The target is a STAS/SEC14 domain-containing protein from Flavobacteriaceae. Its binding site is mostly helical, with a hydrophobic patch beside a group of charged and polar side chains. Every structure and every effect on binding described here is a model's prediction, plausible but not measured.

Target sequence: MTSVKHTEYYSQILKELNYPFGDIYIFKGFVVSEIKQGVTVSWKKHAKHFVQDIAYYLGTDGKDVVYISNRIHSYSVKAVDWLQFFKSDYGMKAYAVVSDSPMGKMNVMVENLFFDNKIKSFNSLYDAINWAKKDLEKVA

The starting design, a 75-residue minibinder: MSEKDRLKEELVSLVENILPGEGVDIYPGDNEIVLKPEDSKGNIYPSEILFDSLDELKEAVEHARKKLARLKAQQ

Predicted starting complex, target first:
Amino acid sequence: MTSVKHTEYYSQILKELNYPFGDIYIFKGFVVSEIKQGVTVSWKKHAKHFVQDIAYYLGTDGKDVVYISNRIHSYSVKAVDWLQFFKSDYGMKAYAVVSDSPMGKMNVMVENLFFDNKIKSFNSLYDAINWAKKDLEKVA
Amino acid sequence: MSEKDRLKEELVSLVENILPGEGVDIYPGDNEIVLKPEDSKGNIYPSEILFDSLDELKEAVEHARKKLARLKAQQ
């Protein structure tokens, strides 16, 4: 699994947000998150902070942004906290996960229980980014 | 039994009906629902639905009820 900053896409990054728990890379129309090993991402401790910072940087509520979780490290999401996100004033256009492990696939299935739309899954960051760019073209 | 225990048992049943596939053992813990899928080689890839309070558990159950109802309506 490769970090987005070590790819040809690095030059397209508009903003990088660095937290003790991981890094967020903002592109035009999509974001890539790379959470550190062993974190359990929750709304209050983690996601609320970077969702707010992304929205502030973009000057929007995030509803036009495709979100990609690039799971280069083993970490977990508190799946019920998706309910807190959907009750918030923030949104996302679509959500994808990049993972190549059986544990990662089960974690996505658990998250999908509390996600209102379908979570897209990819084995490759390149495929996820290509998918995100095509999805953004459909807006027009 | 307690309201918490009853809601945990209901959540287990809801998740069993929502998730596709066989070979996933789902059971309640103290503040979680544990999922233990087993592949054909006997490897287990555990995952959890964590909840920090009775209110979170109630919200999770309510959401799962709605999700299952939507899936049945699409059949």
């Amino acid at each position: 699994m490769t970090s987005v900053k070590h790819t040809e896409y690095y030059s397209q990054i508009l903003k990088e947000l660095n937290y003790p728990f991981g890094d967020i890379y903002i592109f035009k129309g999509f974001v890539v998150s790379e959470i550190k090993q062993g974190v359990t991402v929750s709304w209050k401790k983690h996601a609320k902070h970077f969702v707010q910072d992304i929205a502030y940087y973009l000057g929007t509520d995030g509803k036009d942004v495709v979100y990609i979780s690039n799971r280069i490290h083993s970490y977990s999401v508190k799946a019920v906290d998706w309910l807190q996100f959907f009750k918030s004033d923030y949104g996302m256009k679509a959500y994808a996960v990049v993972s190549d492990s059986p544990m990662g696939k089960m974690n996505v299935m658990v998250e999908n229980l509390f996600f209102d739309n379908k979570i897209k899954s990819f084995n490759s960051l390149y495929d996820a980014i290509n998918w995100a760019k095509k999805d953004l073209e459909k807006v027009a | 039994m307690s309201e918490k225990d009853r809601l945990k048992e209901e959540l287990v049943s809801l998740v069993e009906n929502i998730l596709p596939g066989e070979g996933v053992d789902i059971y309640p813990g103290d503040n979680e629902i544990v999922l233990k899928p087993e592949d054909s080689k006997g490897n287990i890839y555990p995952s959890e639905i964590l909840f920090d309070s009775l209110d979170e558990l109630k919200e999770a159950v309510e959401h799962a009820r709605k999700k299952l109802a939507r899936l049945k309506a699409q059949q």

The binder's first helix and the following loop cover target M109 and L113, while its strands lie across P102, M103, M106, V110 and F114. Its second helix also reaches target L113 and F114. On the polar side, binder D52 and E56 form salt bridges with target K78, and binder E59 pairs with target K87. Each candidate is made from the best design so far, the incumbent, and compared with it.

The first candidate is S47→A + E56→W, and computed binding goes down sharply. Binder S47 had hydrogen-bonded to target N107, and E56 had paired with target K78. Alanine has no hydroxyl, and tryptophan replaces a charge with a bulky ring. The model cannot place this binder reliably, so there are no new contacts to interpret, and neither substitution can be singled out.

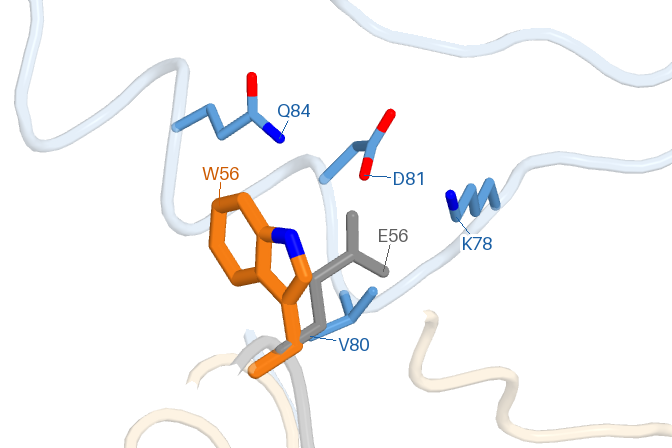
Binder E56→W beside target K78, V80, D81 and Q84, with the old side chain gray, the new one orange and target residues blue. Each close-up shows one of several predicted models, with close polar atoms joined by dashes; only those that persist from model to model count as bonds in the text.

With P37→V + E59→T, computed binding goes down. Valine keeps proline's contact with target M106. In the second helix, however, the short, neutral threonine only grazes target L83 and K87, giving up the salt bridge to K87 and a hydrogen bond to Q84. That seems the likelier cost, though binder Y45 also loses target M103.

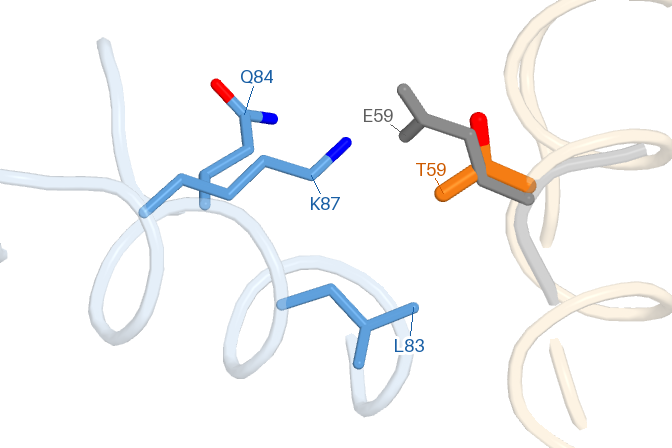
Binder E59→T with target L83, Q84 and K87.

P20→A + E59→I lowers computed binding too. Isoleucine cannot make glutamate's polar bonds and scarcely reaches target L83, while alanine loses the loop proline's contact with target M109. Both replacements of E59 suggest that its polar bonds matter, although neither is tested alone.

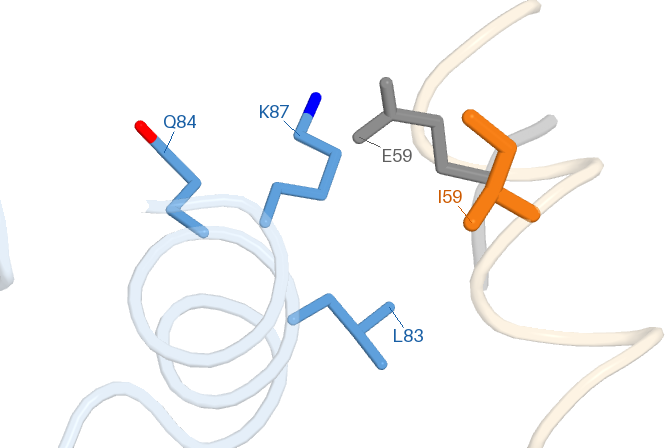
Binder E59→I with target L83, Q84 and K87.

Next comes E48→L + K67→S, for which computed binding falls steeply. Binder position 48 is marginal to the interface before and after. Serine still touches target L113, but the hydrogen bond to the target backbone moves from N112 to L113. Elsewhere, binder V15 and L19 lose L113, and L19 also loses target M109, so poorer coverage of the hydrophobic patch may explain the drop.

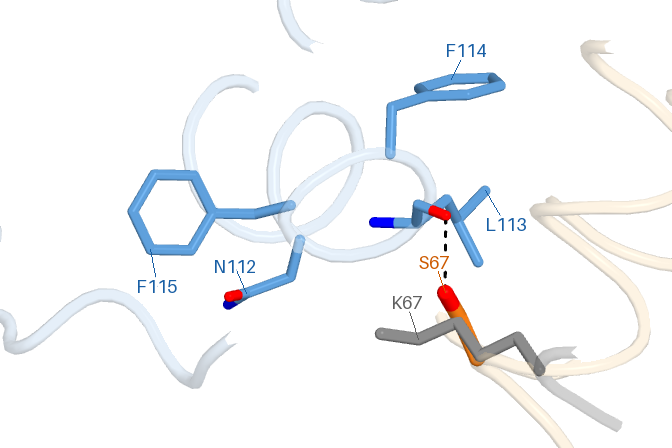
Binder K67→S near target N112, L113, F114 and F115.

I49→A + A60→S sends computed binding far down. Both binder positions still touch target F114, but alanine offers the ring less surface than isoleucine, and serine puts a hydroxyl against it. Binder I18 also loses target L113. A smaller, more polar lining probably suits this patch poorly.

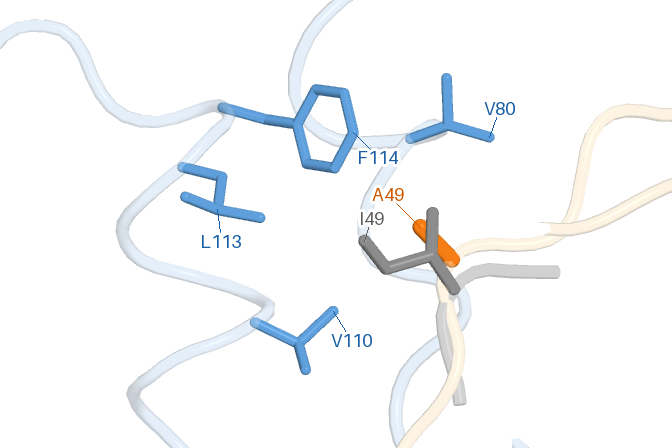
Binder I49→A among target V80, V110, L113 and F114.

For I18→A + S47→V, computed binding holds about level. Alanine still reaches target L113, and valine trades serine's hydrogen bond for close contact with target M106, N107 and V110. The added nonpolar surface may offset what is lost. The starting design remains the incumbent.

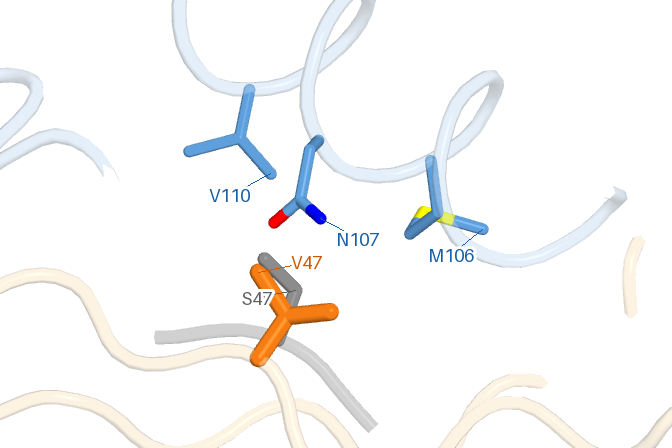
Binder S47→V beside target M106, N107 and V110.

The pair E56→K + K67→E drives computed binding down a long way, and no dependable arrangement of the complex emerges. Lysine at binder position 56 would face target K78 with a like charge where there had been a salt bridge. Glutamate at 67 could not donate lysine's hydrogen bond to the backbone of target N112. Either or both could be responsible.

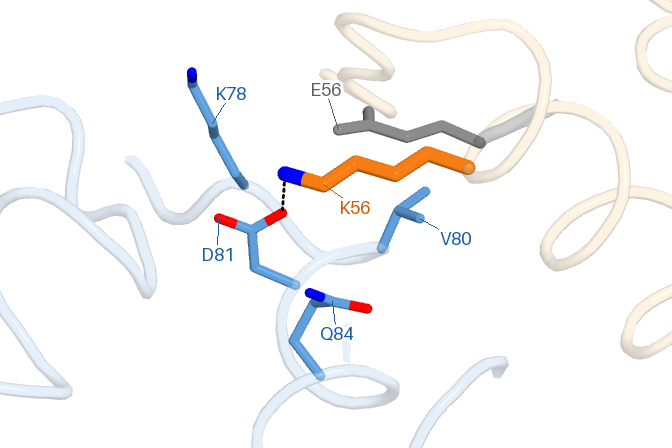
Binder E56→K with target K78, V80, D81 and Q84.

With P46→I + A64→L, computed binding goes up. Binder A64, in the second helix, had no consistent contact, whereas the longer leucine reaches target L113 and F114. Isoleucine at 46 makes less contact with target M103 than proline did, so the leucine's hydrophobic fit is the more plausible source of the gain. Both substitutions carry forward in the new incumbent.

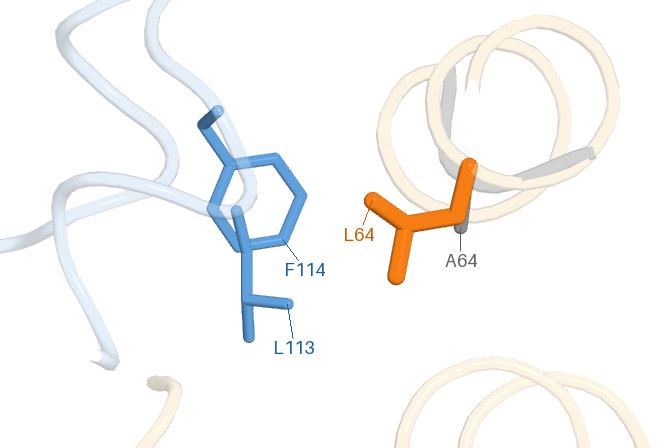
Binder A64→L beside target L113 and F114.

P20→R + L35→H takes computed binding steeply down. Arginine loses proline's contact with target M109, and histidine sets a polar ring against target M106 and V110, where leucine had rested on V110. The binder shifts, and its P37, Y45 and S47 lose target M106, P102 and N107, respectively. More polar side chains may be a poor match for this greasy surface.

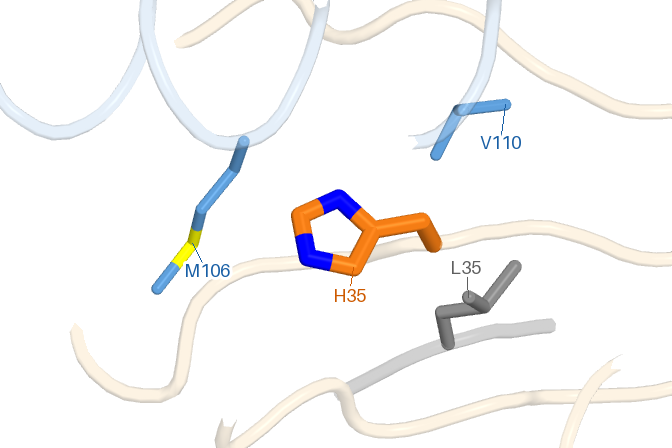
Binder L35→H next to target M106 and V110.

After L19→V + Y45→R, computed binding is essentially unchanged, and the incumbent stays. The binder's loop residue 19 switches from target L113 to M109. Arginine keeps tyrosine's contact with target M103, perhaps through its aliphatic stem, but loses P102.

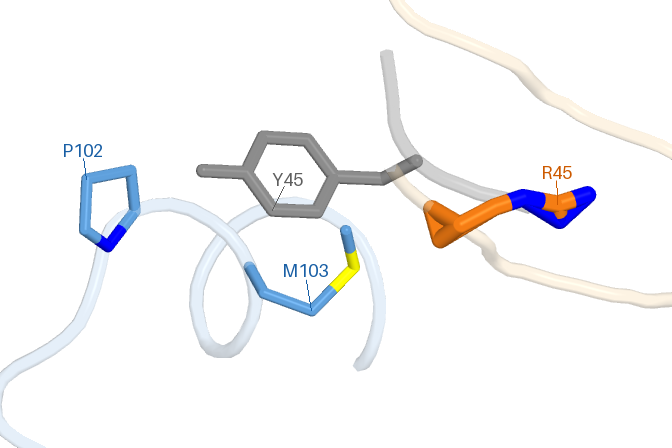
Binder Y45→R with target P102 and M103.

V24→I + E48→K raises computed binding, and this candidate becomes the incumbent. Neither valine nor isoleucine at binder position 24 touches the target consistently here, and residue 48 only brushes target V110 before and after. The contacts do not explain the gain.

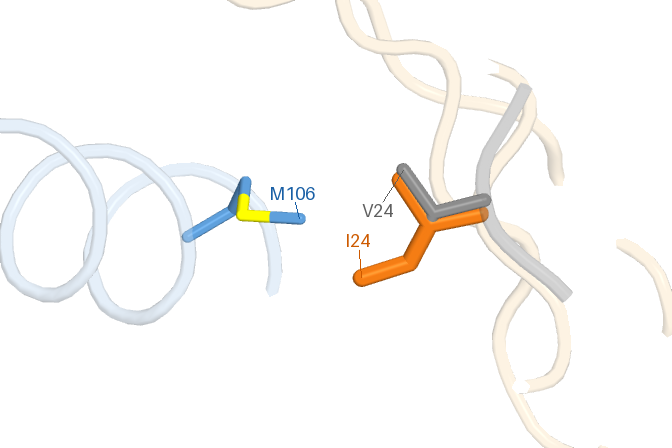
Binder V24→I near target M106.

On making P37→K + S47→A, computed binding goes up again. Lysine, with its long hydrocarbon stem, keeps proline's contact with target M106. Alanine gives up the hydrogen bond to target N107 and settles against M106, while binder I24 now reaches target M109. A closer fit around these methionines may be the reason. Both substitutions are kept, and the tolerance of S47→A here casts suspicion on E56→W in the first candidate.

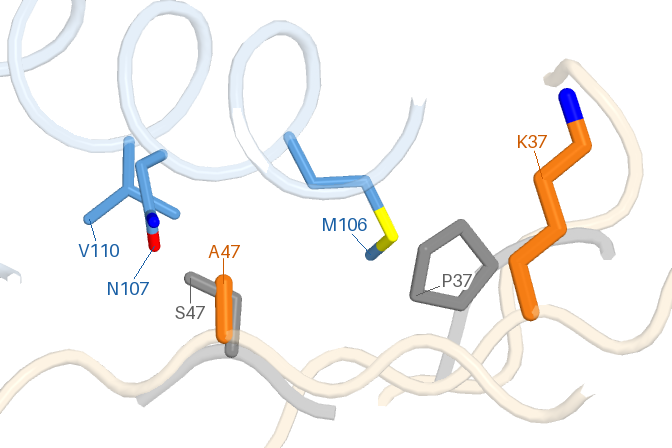
Binder P37→K + S47→A with target M106, N107 and V110.

I24→V + Y45→F leaves computed binding about where it was. Valine still meets target M109, and phenylalanine covers target P102 and M103 as tyrosine did. Neither isoleucine's extra carbon nor tyrosine's hydroxyl appears essential, which hints that E48→K contributed to the earlier gain. The incumbent is retained.

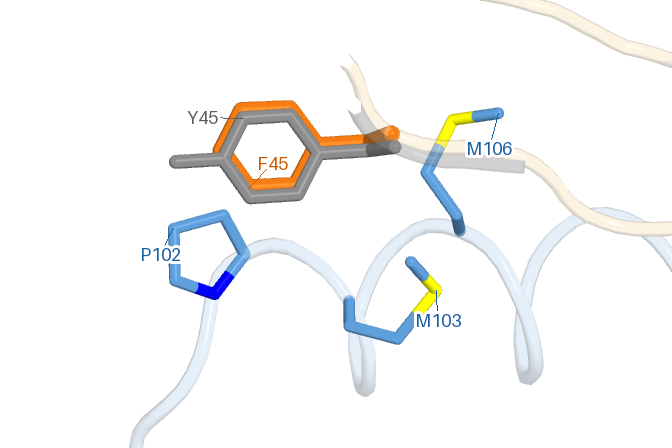
Binder Y45→F beside target P102, M103 and M106.

V12→A + A47→D makes no appreciable difference to computed binding and is not adopted. Binder position 12 has no lasting target contact either way. Aspartate restores a hydrogen bond to target N107 and touches M103, M106 and V110, but the cost of placing a charge among nonpolar groups may cancel the benefit.

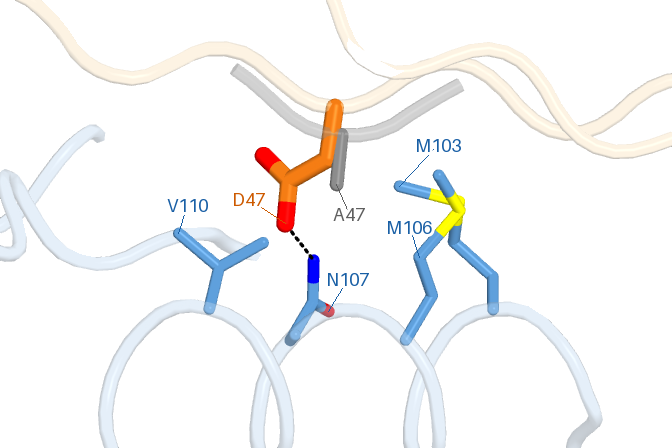
Binder A47→D among target M103, M106, N107 and V110.

With V15→F + E56→D, computed binding goes down. Phenylalanine still touches target L113. Aspartate keeps the salt bridge to target K78 and adds contact with V80, while remaining near the like-charged D81. Although other contacts form, binder L35 loses target V110 and binder L64 loses target F114. The larger ring or the shorter acid may disturb the hydrophobic fit.

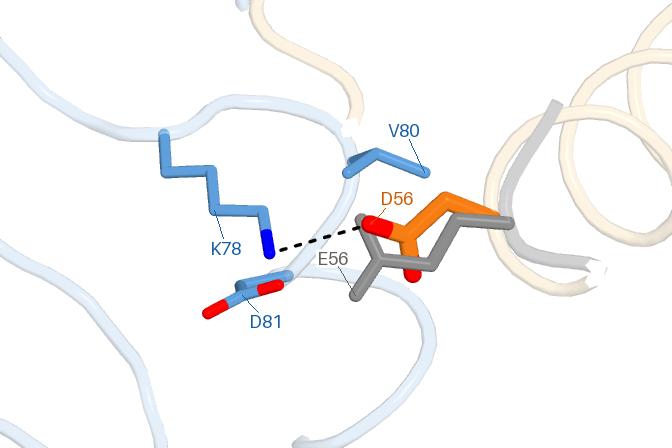
Binder E56→D with target K78, V80 and D81.

For N17→Q + A47→S, computed binding stays much the same. Binder position 17 makes no stable contact with the target in either form. Serine keeps the contact with target M106 and regains the hydrogen bond to N107, suggesting that this bond brings little net benefit.

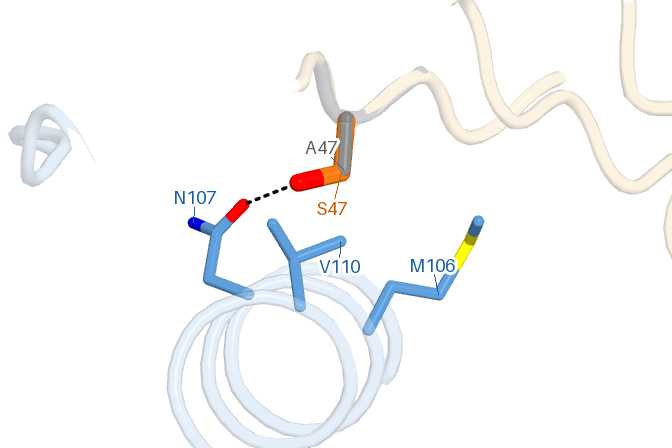
Binder A47→S beside target M106, N107 and V110.

The best design overall carries V24→I + P37→K + P46→I + S47→A + E48→K + A64→L. Its computed binding is far above that of the start, and its interface is predicted with confidence.

Its sequence: MSEKDRLKEELVSLVENILPGEGIDIYPGDNEIVLKKEDSKGNIYIAKILFDSLDELKEAVEHLRKKLARLKAQQ

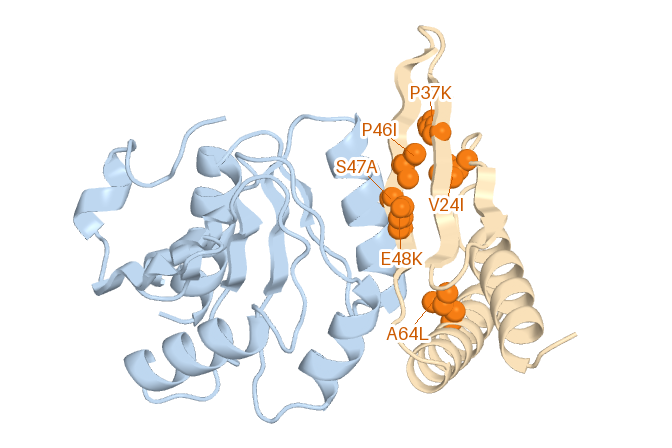
The whole final complex, with the target pale blue, the binder pale orange and side chains that differ from the start as orange spheres.

The predictions favor a binder that surrounds target L113 and F114 with nonpolar side chains. Binder V15, I18, L19, I49, A60 and L64 do this, while H63 and K67 add hydrogen bonds to the neighboring target backbone. Binder I24 and L35 extend the hydrophobic cover to target M109 and V110, and K37 and A47 meet target M106. On the polar side, the favored residues are acids: binder D52 and E56 facing target K78, and binder E59 facing target Q84 and K87.

Other binder positions look more forgiving. Position 47 accommodates alanine, serine, valine or aspartate, and position 45 takes tyrosine, phenylalanine or arginine. Because substitutions come in pairs, lessons about single positions remain inferences. With that caution, the predictions argue against removing the binder's acids at 56 and 59, replacing P20 or K67, putting a polar ring at 35, or making the lining around target F114 smaller and more polar. Even a larger ring at 15 combined with a shorter acid at 56 lowers computed binding, so shape appears to matter alongside chemistry.